# Fitting a nanobody to a LytR/AlgR family response regulator

A protein surface that mixes nonpolar and charged side chains poses a chemical problem. A binder gains by covering the nonpolar groups, but any charge or backbone group that it buries along with them loses its water and needs a new partner. The site considered here was such a surface, formed from helices, strands and loops of a LytR/AlgR family response regulator transcription factor from *Ekhidna* sp.

Target sequence: MIRILVVEDEALVAQRLIRFIREGDDHPKEIYHIQSLDAAESYLSNHTVDLLFLDLNLHGKQGFNLLKSFVDKNFHTIIVSAYTDKAIEAFEYGVLDYICKPFTKERIRKALARFSSNGTTGSGSTTHLAVRIKNELKFIPLSEVSYLQAASIYSELVLMNGTKYVYDKPLNSLMQILPEHYKRVHRSYAVDVARIESIVKVKHNTYEVQLTNGHALPISRSIRHELQDLLQMR

Starting nanobody sequence: QVQLVETGGGLVQPGGSLRLSCTASGFTFNYGFLTWYRQAPGKQRELVAVIKAPSDKTNYTDSVRGRFTISRDNTKNMVYLQMNSLKPEDTAVYYCNVFSRSSWGQGTQVTVSS

Computed backbone of the complex, before any changes:
Amino acid sequence: MIRILVVEDEALVAQRLIRFIREGDDHPKEIYHIQSLDAAESYLSNHTVDLLFLDLNLHGKQGFNLLKSFVDKNFHTIIVSAYTDKAIEAFEYGVLDYICKPFTKERIRKALARFSSNGTTGSGSTTHLAVRIKNELKFIPLSEVSYLQAASIYSELVLMNGTKYVYDKPLNSLMQILPEHYKRVHRSYAVDVARIESIVKVKHNTYEVQLTNGHALPISRSIRHELQDLLQMR
Amino acid sequence: QVQLVETGGGLVQPGGSLRLSCTASGFTFNYGFLTWYRQAPGKQRELVAVIKAPSDKTNYTDSVRGRFTISRDNTKNMVYLQMNSLKPEDTAVYYCNVFSRSSWGQGTQVTVSS
């Protein structure tokens, strides 16, 4: 049973969205509809929700305030909005998908397919990170990211091919939206643990992890001890 | 949301065999370090075996090497520990886990007693 909250102030839009959600796959769904951000915030504080469909256009209030209030909760969010210029900000808050109005049945089916895949992870649902390059939006799949690096008040995404992009959040904030298999291995570095290939001593009590693509990162003492047990136990 | 469930424990005589299974919900065993630990009464939890996905490279603590085999099955999303030639000192609660995860399941009791 998937518990779904739809936050949309236009009843006809909500009815169409709910119909497409029910038709999008065969999973049993319990769908509740709320028309205001204030009521939605109260509902989310008192009820368990697995998936939120949120309209950013509600009553002069920014839907991002709702996202900020619940960034640490165990539900996924899909944004539905007429605004195309808000997509980069939405993905920075770790939304599962961003759907522009008017939406189609097929587009809703694709978003539900993402939920079904990510619902098995049990943590942050981010699959892409949005960056701005020369006034253009670029969506970077996490599958192309080799590691993440802290850079003061922002983060750097270092891709498999060595390309670097600036992400407009500090690494601590980014860790809150990344899937659970991302681990902060050092004060300045985070990585998908699946990419860790080996651990190498580089000098006096200093160790690095070697990633599958050849990149090397320093690691904290606690991470070193845990990885040494896993990689070198005999 | 991520849950790992251990099964297959039981009472067995010395020299016997057991096969432990680990199933996951909300997670897949396609990538990472997949582990078995054990905790005997009054002792700290200790690492027993590890398998690295997807390469399937394995490693074992010395006290079980040659007797225990860790494996995984992607199609069933399971990790296994085949325990042969069991000894009384193998008596413990056995837990599976993954490197990035800090929480533990209930485990499965293995008792080796005559």

All structures and all effects of sequence changes were computed by a prediction model, not measured. Residues are numbered sequentially along each chain, without an antibody numbering scheme.

In the starting model, the nanobody's Phe99, in CDR3, lay against target Val193, Ile223, Glu226, Leu227 and Leu230, while Phe33, in CDR1, covered target Ile196, Leu230 and Leu231. Framework Leu47 and CDR2's Val50 also met target Leu230. Every change below was made in the nanobody, and each candidate was compared with the parent, the best design up to that point.

## 1. K52V+N59K

The CDR2 pair K52V+N59K was predicted to be harmful. In the parent, Lys52 hydrogen-bonded to the backbone of target Ile196, and Asn59 did the same with target Met233 while resting against it. Valine has no side-chain donor, and lysine at 59 is longer than asparagine and positively charged, so either change could have disturbed a backbone bond. The candidate had no reliable pose in which to check this, and the parent was retained.

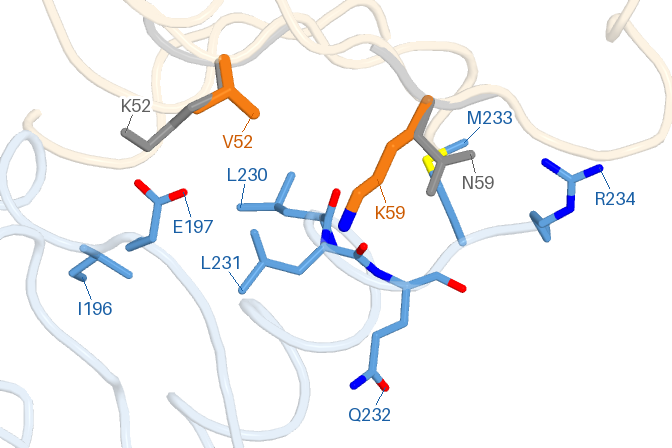
K52V+N59K laid onto the parent's pose near target Ile196 and Met233, with old side chains gray, new ones orange and target residues blue. Throughout, dashed lines are the polar contacts of just the one model drawn; the text goes by what most predictions agree on, which may be fewer bonds.

## 2. G26T+F99N

With G26T+F99N, predicted affinity decreased sharply, and the model could not place the nanobody with confidence. Gly26, in CDR1, had only grazed target Gly122, whereas Phe99 had covered much of the nonpolar patch. A small polar amide is a poor substitute for a ring among valine, isoleucine and leucines, which made F99N the likelier cause, although it was not tested alone. Both changes were dropped.

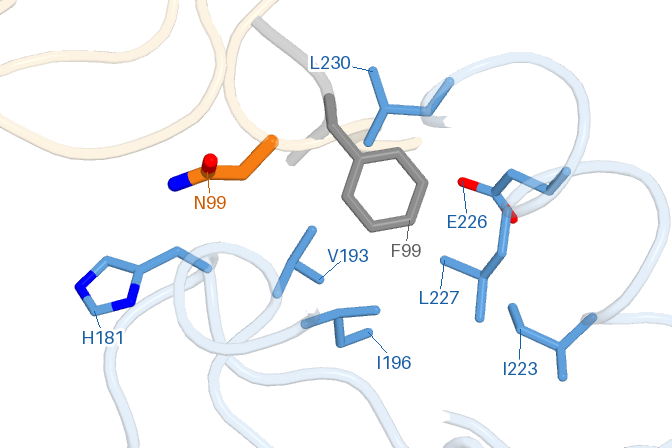
Close-up of F99N among target Val193, Ile223, Glu226, Leu227 and Leu230.

## 3. F99W

The single change F99W scored above the parent. Tryptophan kept the target contacts of phenylalanine, extended them to Lys183 and Ile196, and formed a hydrogen bond with Glu226. An indole offers both a broad nonpolar face and an NH donor, a combination that plausibly suited a hydrophobic patch with a carboxylate at its edge. Elsewhere, the nanobody's Lys52 gained a bond to the backbone of target Ala194, and its Arg65 left target Arg234. This candidate became the parent.

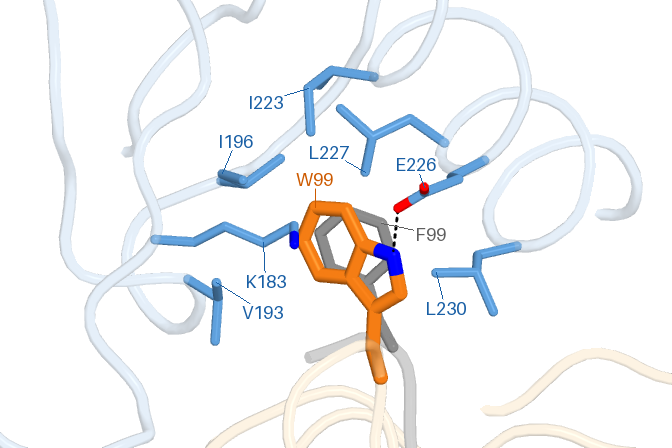
Close-up of F99W with target Lys183, Val193, Ile196, Ile223, Glu226, Leu227 and Leu230.

## 4. W99F+S102T

Predicted affinity decreased with the CDR3 changes W99F+S102T. The restored phenylalanine lacked the hydrogen bond to target Glu226 and did not reach target Ile196 or Ile223. Neither serine nor threonine at 102 made lasting contact, so the result was consistent with simply undoing the previous gain. A new backbone bond between framework Asp62 and target Arg234 did not offset the loss, and Trp99 stayed.

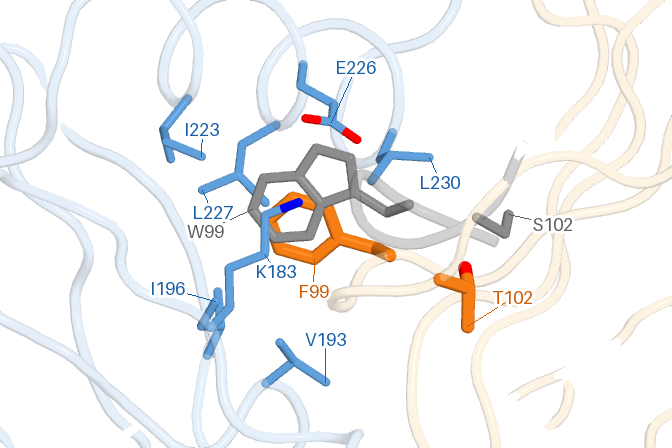
Close-up of W99F+S102T with target Val193, Ile196, Ile223, Glu226 and Leu230.

## 5. F33L+N59D

The candidate carrying F33L+N59D scored far below the parent. Phe33 had spanned target Leu227, Leu230 and Leu231, and Asn59 had rested on target Met233. Leucine is nonpolar but offers less surface than a ring, while aspartate puts a charge beside the methionine. With no dependable pose for the candidate, these explanations could not be separated. Neither change was kept.

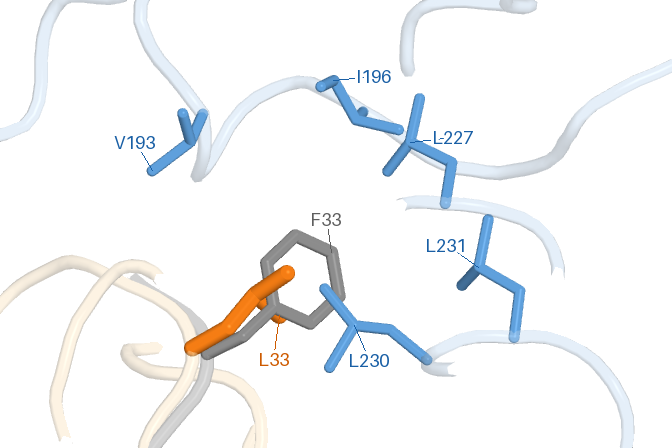
F33L laid onto the parent's pose beside target Leu227, Leu230 and Leu231.

## 6. T28V

T28V, in CDR1, was predicted to be harmless but brought no clear gain. The change swaps a hydroxyl for a methyl group while keeping nearly the same shape. Neither residue held a steady contact with the target, which probably explained why the difference in polarity mattered so little. The parent kept Thr28.

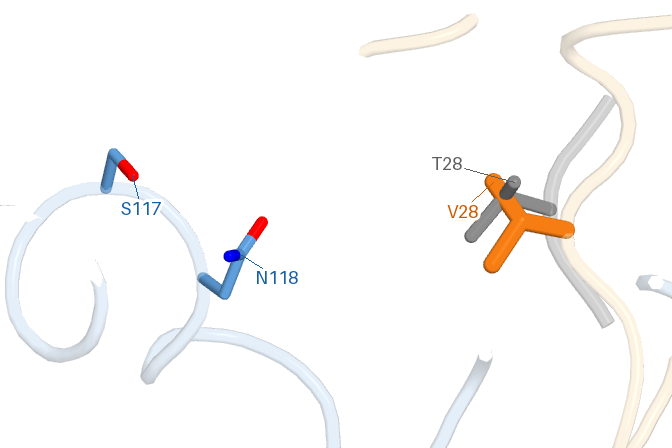
Close-up of T28V with target Ser117 and Asn118.

## 7. K52R+S100P

K52R+S100P brought a large increase in predicted affinity. Lys52 had hydrogen-bonded to the target backbone at Ala194 and Ile196, and arginine bonded at Val193 and Ile196 instead. Its flat guanidinium group carries several donors and is well shaped to bridge backbone carbonyls.

In CDR3, Ser100 had only brushed target Lys183, whereas proline settled against both Lys183 and Val193. Proline also restricts the backbone and may have steadied the loop next to Trp99. In addition, framework Asp62 formed a backbone-to-backbone bond with target Arg234. The gain could not be divided between the two changes, and both passed into the new parent.

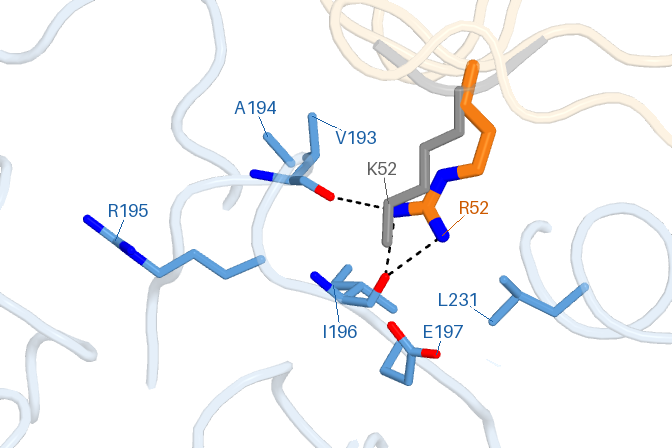
Close-up of K52R beside the target segment from Val193 to Glu197.

## 8. N59G+P100K

The combination N59G+P100K scored below the parent. Glycine removed the side chain that had lain on target Met233. Lysine at 100 reached target Ile223 but gave up Val193, and it placed a positive charge beside target Lys183. The nanobody's Trp99 traded target Ile196 for Ile223, and Arg65 replaced Asp62 as the partner of target Arg234. Lost packing, charge repulsion or a looser loop could each have contributed. The parent stood.

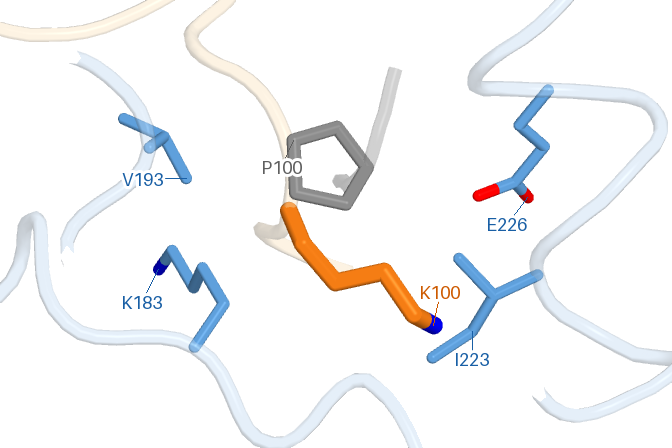
Close-up of P100K with target Lys183, Val193, Ile223 and Glu226.

## 9. F27V+R52N

F27V+R52N was predicted to be harmful. In CDR1, valine lost the slight contact that Phe27 had made with target Glu180. Asparagine at 52 bonded to the backbone of target Glu197 in place of Val193 and Ile196, suggesting that the short amide could not make arginine's bridge. The nanobody's Phe33 also exchanged target Leu227 and Leu231 for Ile196 and Ile199, so the effects extended into the nonpolar patch. The candidate was set aside.

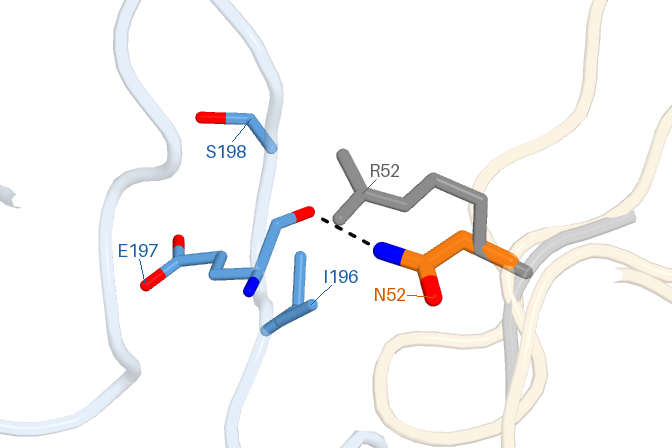
R52N near target Ile196, Glu197 and Ser198, with the parent laid onto the new pose.

## 10. F33L+V50A

Predicted affinity fell steeply with F33L+V50A, and no trustworthy pose emerged. Both changes shrank nonpolar side chains: Phe33 had covered target Leu227, Leu230 and Leu231, and Val50 had met target Met233. The smaller residues probably left this surface poorly covered. F33L had now accompanied a large loss with two different partners, which raised suspicion without isolating it. The parent was unchanged.

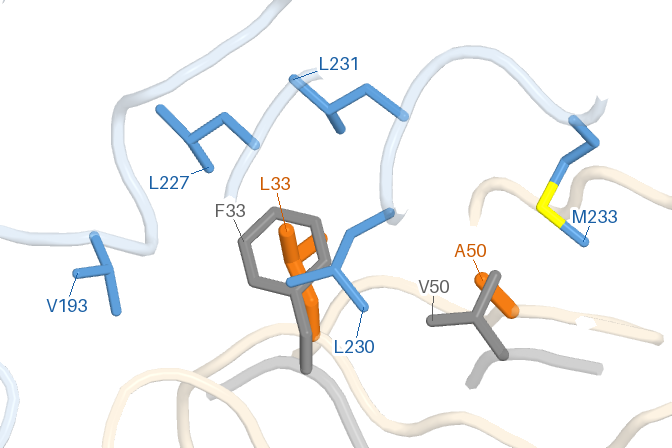
Close-up of F33L+V50A with target Leu227, Leu230, Leu231 and Met233.

## 11. Y31T+R52Y

The changes Y31T+R52Y scored below the parent. The nanobody shifted on the target, and threonine at 31, in CDR1, met target Val193 and Ala194 whereas tyrosine had lain against His181. Tyrosine at 52 made only glancing contacts and reproduced neither of arginine's backbone bonds, suggesting that bulk could not replace well-placed donors. The nanobody's Phe33 also lost target Leu231, and Trp99 lost target Ile196. Neither change went forward.

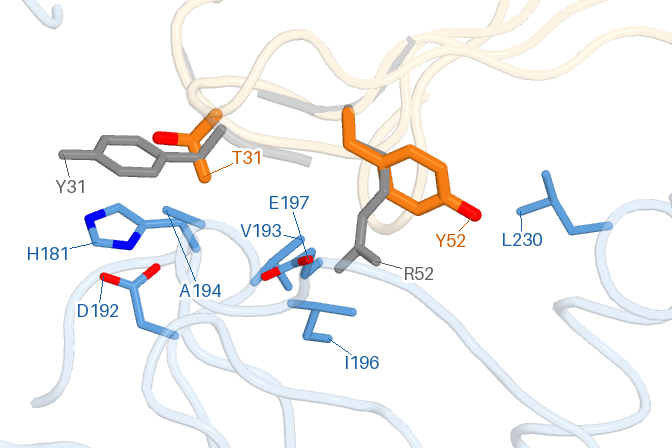
Y31T+R52Y near target His181, Val193, Ala194 and Ile196, with the parent laid onto the new pose.

## 12. Y31F+F33L

Y31F+F33L, both in CDR1, was predicted to be strongly harmful. Phenylalanine at 31 preserved the contact with target His181, but leucine at 33 touched only target Leu230, giving up Leu227 and Leu231. The nanobody's Arg52 traded its bond at target Val193 for one at Glu197, and Asp62 released target Arg234. Together with the earlier F33L candidates, this suggested that position 33 needed the reach of a ring, though a cost from losing the Tyr31 hydroxyl could not be excluded. The parent was retained.

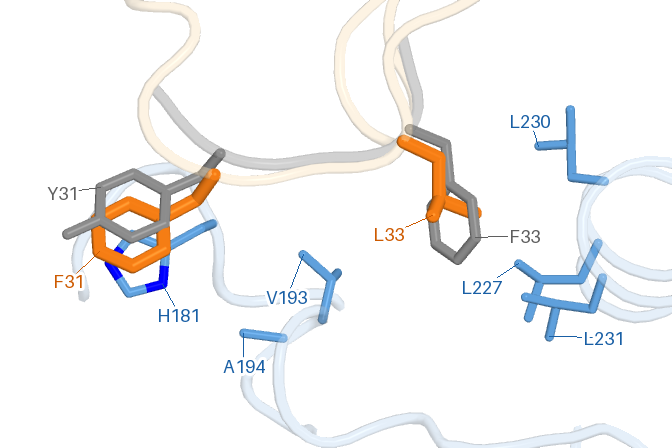
Close-up of Y31F+F33L with target His181, Leu227, Leu230 and Leu231.

## 13. N59V+P100V

With N59V+P100V, predicted affinity decreased. Valine at 59 lost target Met233 and only skimmed Leu230 and Gln232. Valine at 100 met target Glu180 and His181 in place of Lys183 and Val193. The nanobody's Leu47 and Val50 also lost target Leu230 and Met233, respectively. Nonpolar character alone thus seemed insufficient, perhaps because a branched valine could not reproduce the shape of the residues it replaced. Asn59 and Pro100 remained.

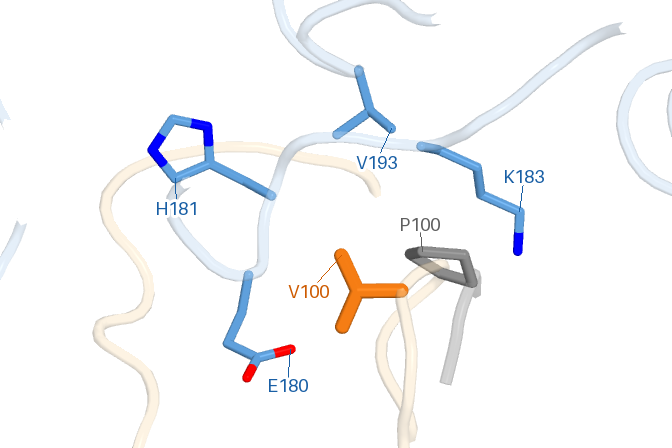
Close-up of P100V with target Glu180, His181, Lys183 and Val193.

## 14. F29L+P54D

F29L+P54D was predicted to be helpful. Position 29, in CDR1, had no steady target contact with either side chain. In CDR2, aspartate at 54 sat against target Ala194, which proline had only grazed. This small difference did not clearly explain the gain, and an effect on loop shape from either change was possible. Both were kept.

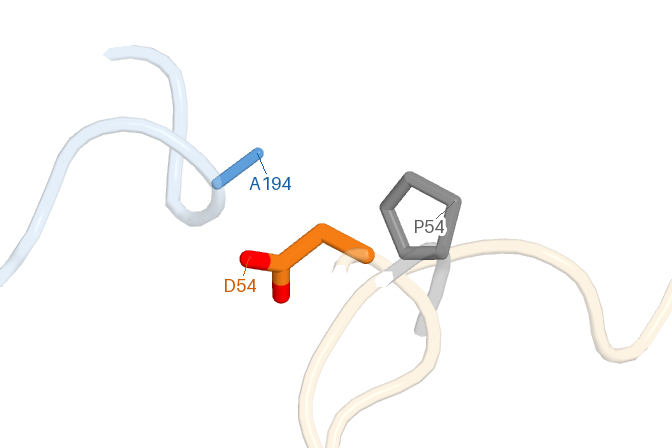
Close-up of P54D beside target Ala194.

## The resulting design

The best design carried F29L+K52R+P54D+F99W+S100P. It scored far above the starting nanobody, and its interface was predicted with confidence.

Final nanobody sequence: QVQLVETGGGLVQPGGSLRLSCTASGFTLNYGFLTWYRQAPGKQRELVAVIRADSDKTNYTDSVRGRFTISRDNTKNMVYLQMNSLKPEDTAVYYCNVWPRSSWGQGTQVTVSS

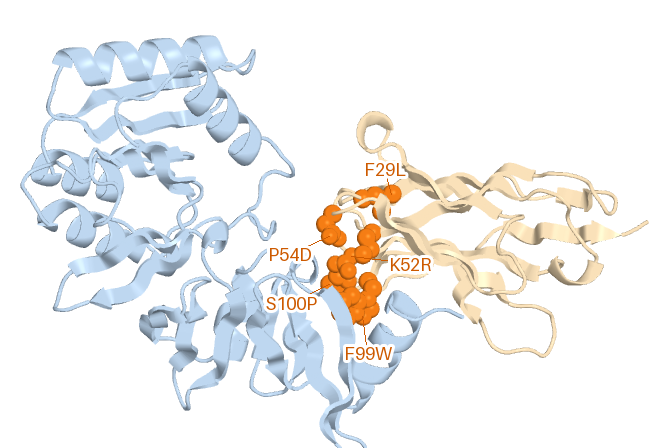
The final complex, with the target pale blue, the nanobody pale orange and side chains that differ from the start shown as orange spheres.

## What the target wants from a binder

The predictions favored aromatic cover for the target's nonpolar patch. Nanobody position 99 did best with tryptophan, which lay across target Val193, Ile196, Leu227 and Leu230 and hydrogen-bonded to Glu226. This was the only gain traced to a single change. Phenylalanine at 33 covered target Leu230 and Leu231, while nanobody Leu47, Val50 and Asn59 gathered around target Met233.

Beside the patch, the predictions favored a long donor, Arg52, for the target backbone at Val193 and Ile196, together with a compact, rigid Pro100 against target Lys183 and Val193. At the rim of the final model, target Glu180 took a hydrogen bond from nanobody Tyr31 and a salt bridge from Arg101. Nanobody Asp54 touched target Ala194, and Asp62 paired with target Arg234 through the backbone. The separate value of these contacts was not established.

The predictions argued against smaller side chains at nanobody positions 33 and 99, against valine, asparagine or tyrosine at 52, and against lysine or valine at 100. Every candidate that replaced Asn59 also scored below its parent. Most of these warnings came from paired changes, so they are firmest where several candidates agreed, as for leucine at 33.